The starting design is a 122-residue nanobody that sits against a mostly helical face of an HK97 gp10 family phage protein from Luteibacter.

Target sequence: MADFDIEIEGLDDLERRLNDIAGPGARRSLSKGLRQGANVVLKEARQRVRKKTGATAKATKTKSQGQQGQDIIYSVVSNKVGRLLETGTSKMPPYPFIRPAAETKASEAVEIMRAVTLAAIEAEAAKR

Starting nanobody: QVQLQESGGGLVQAGGSLRLSCAVSGSISSLDSVDWYRQAPGKQRELVASLYGAGVTSYADSVKGRFTITRDNAKNTVYLQMNSLKPEDTAVYYCHAEDTSDDDYFRTREYWGQGTQVTVSS

Computed backbone of the complex, before any changes:
Amino acid sequence: MADFDIEIEGLDDLERRLNDIAGPGARRSLSKGLRQGANVVLKEARQRVRKKTGATAKATKTKSQGQQGQDIIYSVVSNKVGRLLETGTSKMPPYPFIRPAAETKASEAVEIMRAVTLAAIEAEAAKR
Amino acid sequence: QVQLQESGGGLVQAGGSLRLSCAVSGSISSLDSVDWYRQAPGKQRELVASLYGAGVTSYADSVKGRFTITRDNAKNTVYLQMNSLKPEDTAVYYCHAEDTSDDDYFRTREYWGQGTQVTVSS
Repeated sequence: MADFDIEIEGLDDLERRLNDIAGPGARRSLSKGLRQGANVVLKEARQRVRKKTGATAKATKTKSQGQQGQDIIYSVVSNKVGRLLETGTSKMPPYPFIRPAAETKASEAVEIMRAVTLAAIEAEAAKR
Repeated sequence: QVQLQESGGGLVQAGGSLRLSCAVSGSISSLDSVDWYRQAPGKQRELVASLYGAGVTSYADSVKGRFTITRDNAKNTVYLQMNSLKPEDTAVYYCHAEDTSDDDYFRTREYWGQGTQVTVSS
């Protein structure tokens, strides 16, 4: 697997707020926030690789990796060409686009994740 | 199936303002994002502004402070208010939306409008 994964961790404060609301709504709220936060990185990655190939930009998407322990993980993934571009080979230097996108957009992605998750939590709580 | 229809483009003098509209044929809150892209002649399409849930917004550096993305849920419409327009803002502006199924890898769906021309004269 040559895809470059982006993980969002350290959600202890949001997890505390999620525990204040119970049931399936908490999972939906967190998943929504993480997906939209990952989308920030995704858009930057697509824009970076579009300078090289539009087909790879179109094939670059988010993927749910499910829950691993206390963490929920979303990844930015691409097709075979995108994976080869990102890491390079023994004979081809890398042209990274996902890692620089993650590095550049990390703070914004976390802010959007937190804001969207909190709003979803508040919407679920209002249904009580 | 989401459909996007832009309007509001046109010719404006530098320093002027325009408001673009993107009518959405579904609930805006069911989408992961609604975005504005633009493409100037001979250039790559670039992201201009994004609207996420809870009204959270993001902007390209080149338009920050001049452009504002908003929504009207009752009208199912997303707006791009463009102030202090410059000739380099001349482009076709595209509404874009993204929806991702919770359950499946690669079920991200992108929707594009047909674009609206904005021309800023010097």

The nanobody's first binding loop, CDR1, meets target R35, Q36 and K43. CDR2 reaches from Q36 to a hydrophobic patch around target I112, while CDR3 lies along target R35, R46 and K61. Residues are numbered sequentially along each chain, not by an antibody scheme.

All structures and binding changes here are computed, not measured at the bench. Each mutant is built on the current lead, the best design so far.

## D32→F

Binder D32 forms a salt bridge with target R35. Does D32→F leave binding unchanged?

No, predicted binding goes down. The phenylalanine rests against target R35, Q36 and N39, but the salt bridge disappears, as do hydrogen bonds from binder Y52 and G53. The extra packing seems a poor trade for those polar contacts.

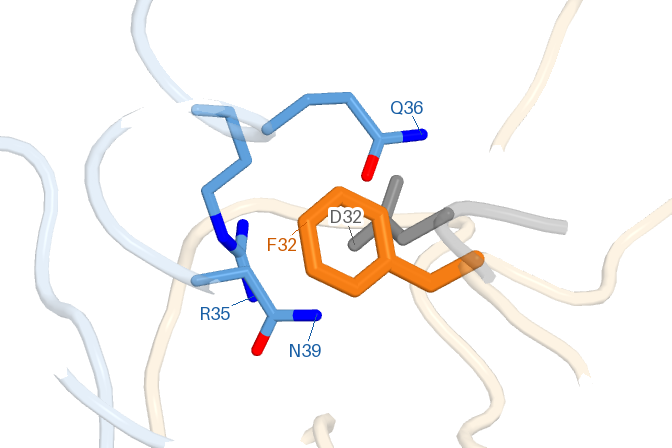
D32→F beside target R35, Q36 and N39, with the old side chain gray, the new one orange and target residues blue. Each close-up shows one of several predicted models, with close polar atoms joined by dashes; the text counts only contacts that most of the models share.

## E98→Q and T108→Y

Binder E98 hydrogen-bonds to target N39 and pairs with R46, while binder T108 only grazes the target. What do E98→Q and T108→Y mean for complex formation?

It is predicted to be about the same, so neither is kept. Q98 holds on to N39 but loses the salt bridge. Y108 lies against target L42, R46 and K61 and hydrogen-bonds to R46. The gain and loss may cancel.

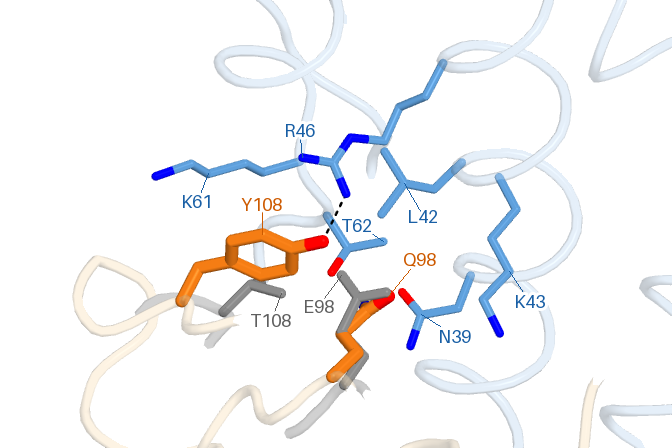
E98→Q and T108→Y near target N39, L42, R46 and K61.

## D35→L

Binder D35 makes a salt bridge with target K43. How does D35→L affect target engagement?

Predicted engagement is far weaker, and the nanobody cannot be placed reliably. Leucine is close to aspartate in size but offers a lysine no countercharge, which suggests that this pairing is an anchor.

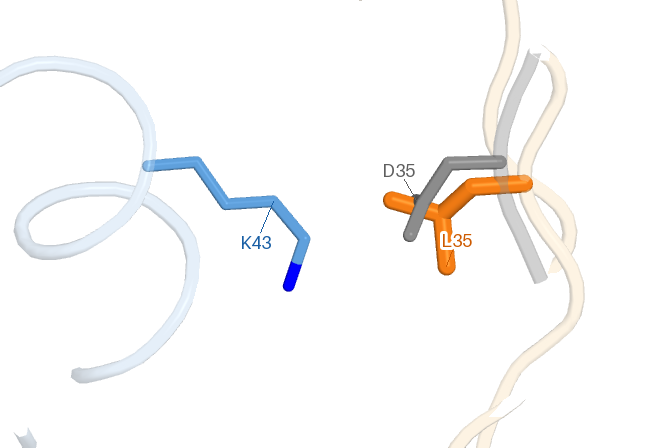
D35→L beside target K43.

## G53→S

Binder G53 touches target Q36 through a backbone hydrogen bond. Is G53→S worth synthesizing for tighter binding?

Likely yes: predicted binding improves, and this mutant becomes the current lead. Serine keeps the backbone bond and adds a side-chain hydrogen bond to Q36. Its small hydroxyl probably reinforces the contact without crowding it.

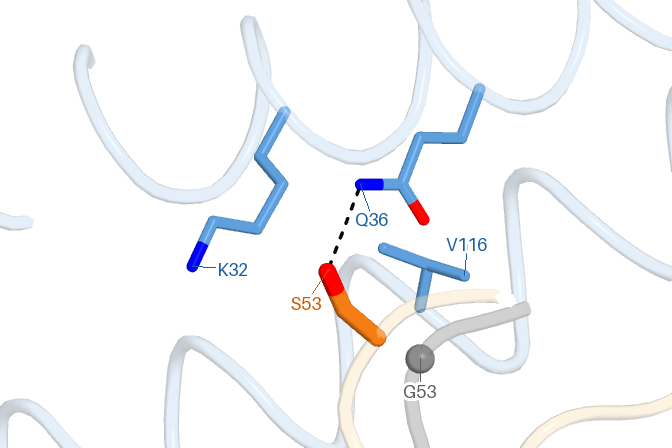
G53→S with target K32, Q36 and V116.

## E98→D and T100→G

Binder E98 engages target N39 and R46, and binder T100 leans on target R35. Is binding unchanged by E98→D with T100→G?

No, it is predicted to rise, and both swaps join the current lead. D98 keeps the hydrogen bond and salt bridge, while G100 hardly reaches R35. Binder S33 gains a bond to N39, though binder D102 loses its bridge to R35. A shorter acid and a more flexible loop may fit better, but their effects cannot be separated.

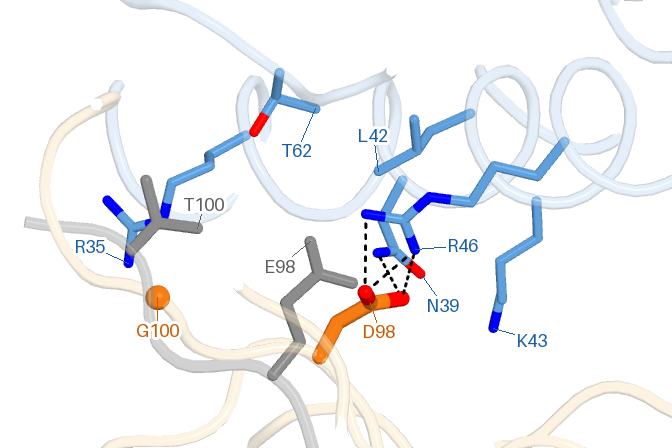
E98→D and T100→G near target R35, N39 and R46.

## Y52→I

Binder Y52 lies across target Q36, N39 and I112 and hydrogen-bonds to K43. What happens to complex formation with Y52→I?

It is predicted to be disfavoured. Isoleucine still touches Q36 and I112 but gives up N39 and the bond to K43. Tyrosine's long ring and polar tip probably suit this partly greasy, partly polar site.

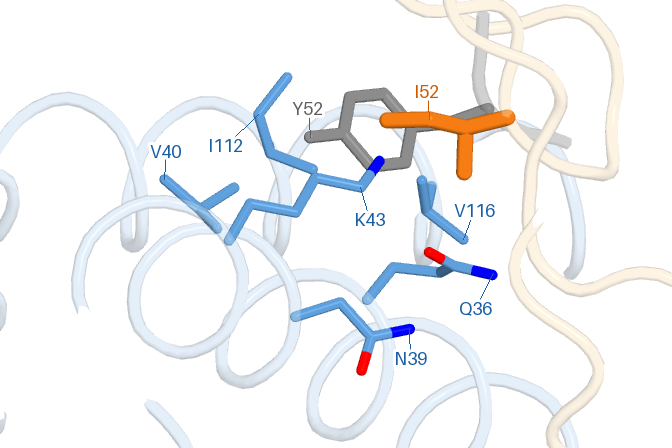
Y52→I among target Q36, N39, K43 and I112.

## D32→E and E110→F

Binder D32 pairs with target R35, and binder E110 with target R46 and R50. What do D32→E and E110→F do to engagement?

It is expected to be much weaker. E32 keeps its salt bridge and F110 settles against target L42 and R46, but the nanobody shifts, bringing its R45 near target R50 and its R109 near target R35. Repulsion may contribute, though neither swap can be singled out.

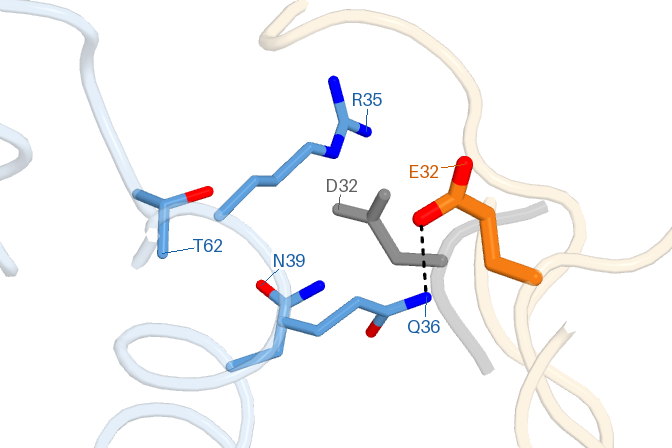
D32→E beside target R35, Q36 and N39.

## D103→N and R107→K

Binder D103 and R107 only brush the target stretch from K61 to S64. Is a mutant with D103→N and R107→K worth making for a tighter grip?

Probably not, since modelled binding looks unchanged, and the current lead stays. Both new side chains remain on the fringe, where conservative swaps presumably matter little in this pose.

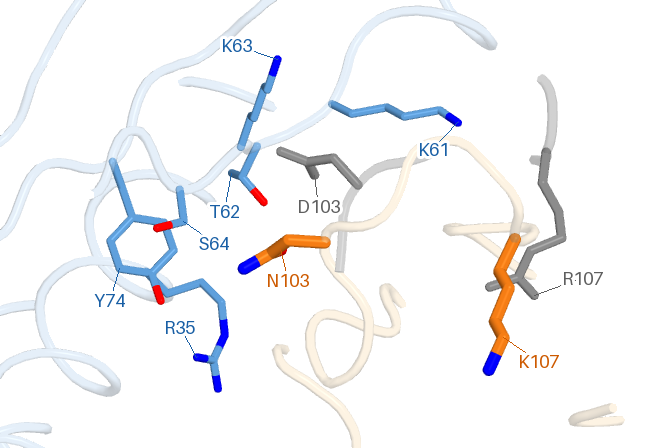
D103→N and R107→K near target K61, T62, K63 and S64.

## S33→T and A54→N

Binder S33 hydrogen-bonds to target N39, and binder A54 just reaches target A119. Do S33→T and A54→N leave binding where it is?

Yes, the prediction is about level, and neither is carried forward. T33 trades the N39 bond for contact with target K43. N54 bonds to target K32 and touches A119 and A120, while binder S53 loses its backbone bond to target Q36. Contacts seem to be reshuffled without net gain.

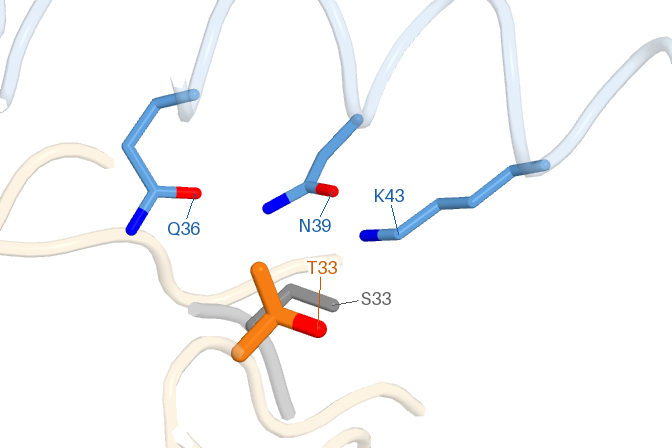
S33→T with target Q36, N39 and K43.

## V56→G and E110→R

Binder V56 sits on target A115 and V116, and binder E110 bridges to target R46 and R50. How does complex formation respond to V56→G with E110→R?

It is predicted to be favoured, making this the current lead. G56 only skims target I112, and R110 has no lasting partner, so their own contacts do not explain the gain. The nanobody shifts, with framework Q44 now against target R50 and framework L47 against target K43. The pair may allow a better overall seating.

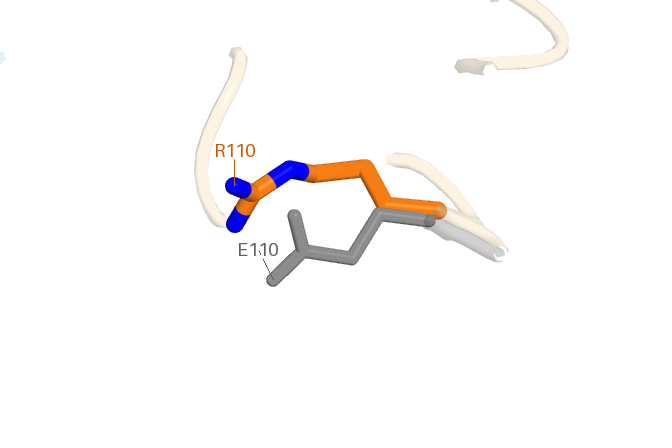
E110→R, with the old binder laid onto the new pose.

## Y105→D

In the shifted pose, binder Y105 nestles against target N39, L42 and K43. What is the consequence of Y105→D for engagement?

Predicted engagement weakens. Aspartate finds no steady partner, binder D103 loses its salt bridge to target R35, and binder F106 leaves target R46. The ring probably helps hold CDR3 in place, which a short acid cannot do even near a lysine.

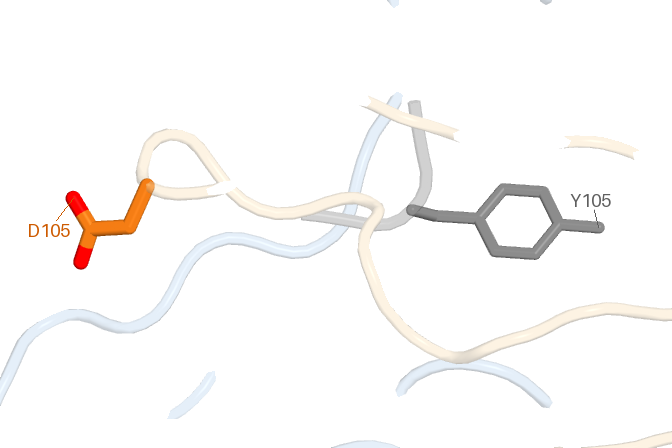
Y105→D, with the old binder superimposed on the new pose.

## D103→L and D104→Y

Binder D103 now pairs with target R35 and hydrogen-bonds to S31, while binder D104 grazes target K61. Do D103→L and D104→Y merit synthesis if the goal is tighter binding?

No, the mutant is predicted to bind far worse and has no dependable pose. Losing D103's polar contacts is a plausible cause, although the bulky tyrosine could also interfere.

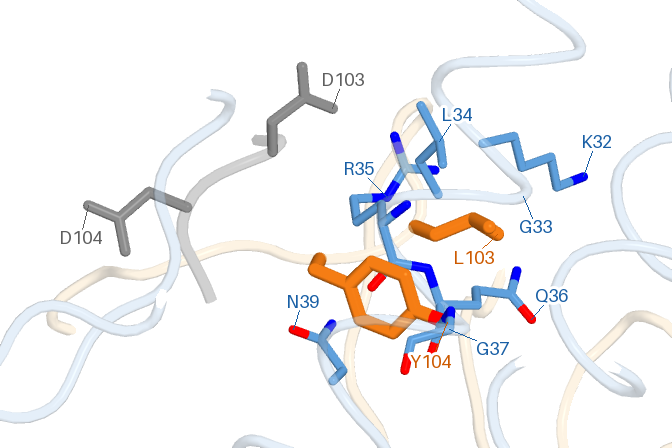
D103→L and D104→Y laid onto the earlier design's pose, near target K32, R35 and Q36.

## D32→E and Y52→A

Binder D32 holds target R35 and Q36, and binder Y52 contacts target Q36, V40, I112 and K43. Does binding stay the same with D32→E and Y52→A?

No, computed binding falls sharply, and the docking becomes uncertain. Alanine removes the ring and hydroxyl, so the result fits the earlier loss with isoleucine. The longer acid at binder position 32 may add to the damage.

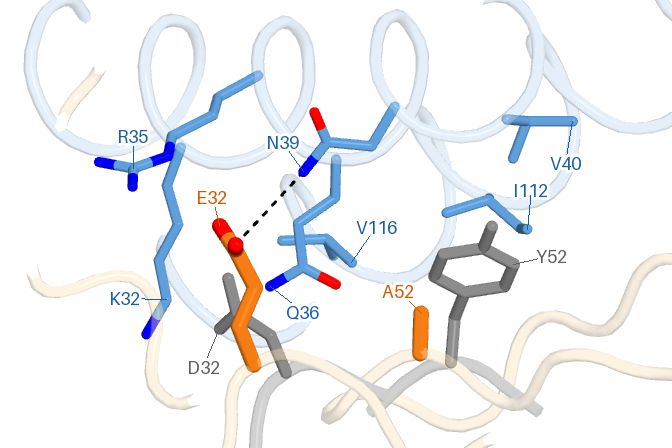
D32→E and Y52→A near target R35, Q36, V40 and I112.

## S50→E

Binder S50 now makes only glancing contact with target K43. What does S50→E do to complex formation?

It is predicted to have little effect, so the swap is not kept. Glutamate reaches K43 and forms a salt bridge, but binder R110 ends up near target R46. That repulsion, or the cost of stripping water from the acid, may offset the new bridge.

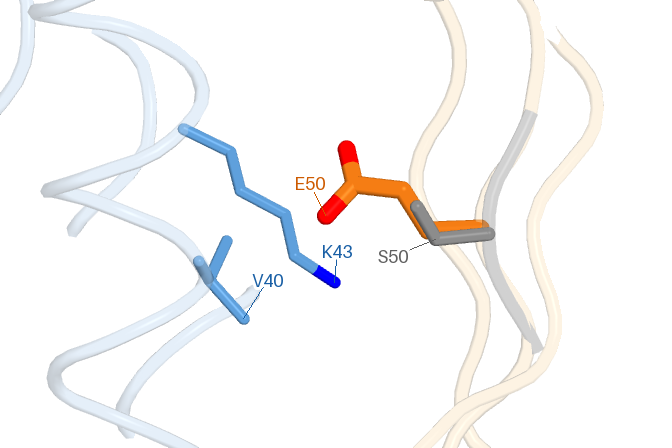
S50→E beside target V40 and K43.

## G56→F and Y105→R

Binder G56 scarcely meets target I112, while binder Y105 covers target N39, L42 and K43. How does engagement change with G56→F and Y105→R?

It is predicted to be far weaker. F56 lands on target E111 and I112, but R105 makes no stable contact. The nanobody moves, and its S58 and Y59 lose their hydrogen bonds to target K105. Added bulk, the missing tyrosine or both could unseat it.

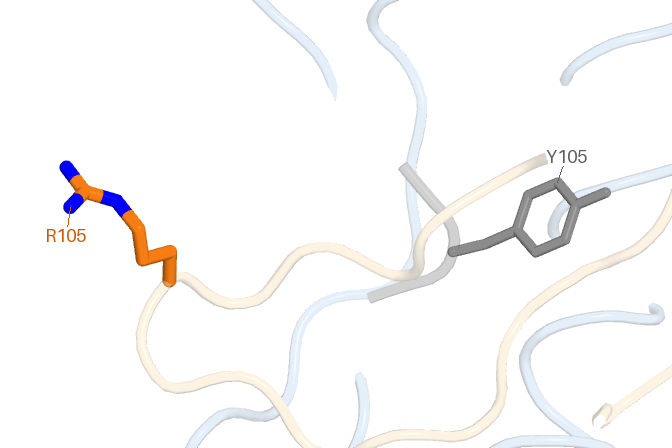
Y105→R, with the old binder overlaid on the new pose.

## A54→V

Binder A54 rests on target A115 and V116. Is A54→V worth making for higher affinity?

No, predicted binding is much worse. Valine touches the same residues, so the contacts leave the drop unexplained. One possibility is that the shifted pose has little room for branching here, whereas the earlier pose accommodates asparagine.

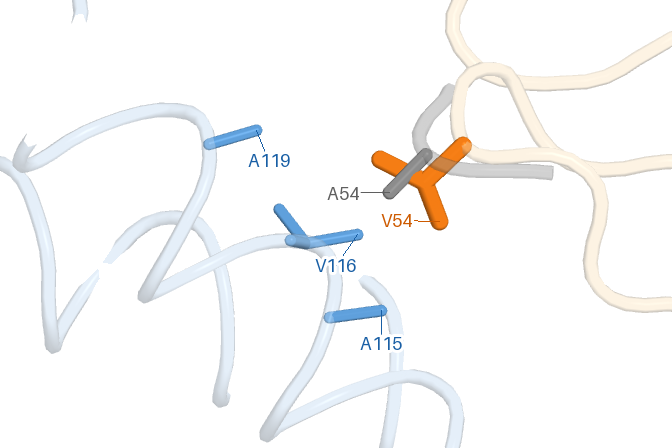
A54→V against target A115, V116 and A119.

## S58→D

Binder S58 hydrogen-bonds to target K105 and E108. Does S58→D leave binding as it is?

No, modelled binding drops steeply, and no trustworthy pose emerges. A hydroxyl can both donate and accept hydrogen bonds, which suits oppositely charged neighbours. Aspartate could attract K105 but probably repels E108.

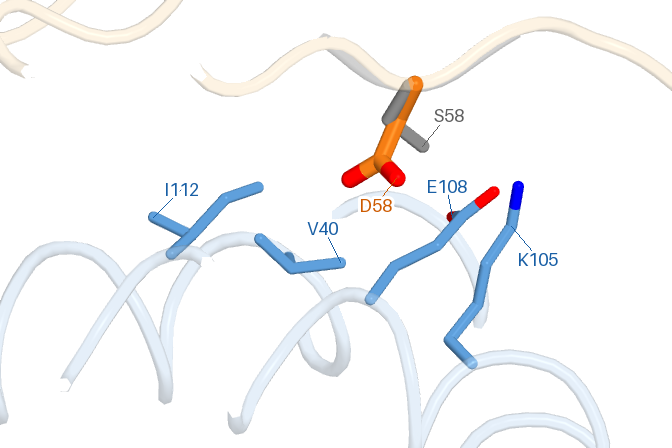
S58→D laid onto the earlier design's pose, near target K105 and E108.

## D32→V and Y52→M

Binder D32 bonds to target R35 and Q36, while binder Y52 spans target Q36, V40 and I112 and bonds to K43. How does complex formation fare with D32→V and Y52→M?

It is predicted to be strongly disfavoured, with no reliable placement on the target. Valine lacks the charge, and methionine the ring and hydroxyl. Both losses may matter, since a nonpolar swap at either position alone also lowers predicted binding.

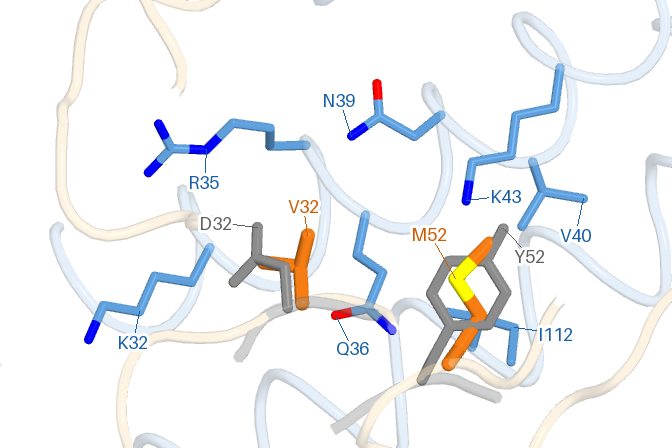
D32→V and Y52→M among target R35, Q36, V40, K43 and I112.

## What this target wants

The best design carries G53→S, E98→D, T100→G, V56→G and E110→R. It is predicted to bind far better than the start, with a confidently modelled interface.

Final nanobody: QVQLQESGGGLVQAGGSLRLSCAVSGSISSLDSVDWYRQAPGKQRELVASLYSAGGTSYADSVKGRFTITRDNAKNTVYLQMNSLKPEDTAVYYCHADDGSDDDYFRTRRYWGQGTQVTVSS

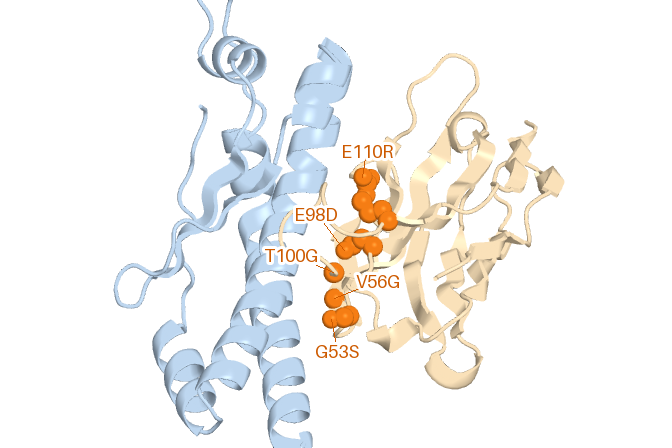
The final complex, with the target pale blue, the binder pale orange and side chains that differ from the start as orange spheres.

The predictions favour acids placed against particular basic residues: binder D32 and D103 at target R35, and binder D35 at target K43. More salt bridges are not automatically better. S50→E adds one without a predicted gain, and the best design does without those of binder E110.

They also favour tyrosines at binder positions 52 and 105, the former covering target Q36, V40 and I112, the latter target N39, L42 and K43. Elsewhere in CDR2, small side chains fare well: serine at 53 for target Q36, alanine at 54 against target A115 and V116, and serine at 58 for target K105 and E108. Binder G56, D98, G100 and R110 are supported only as members of paired swaps.

The changes to avoid, by these predictions, are making the anchoring acids greasy, replacing either tyrosine, putting valine at binder position 54 and placing an acid beside target E108. Any shift in pose calls for a fresh look at the contacts, because a fringe residue such as binder D103 can become part of the interface.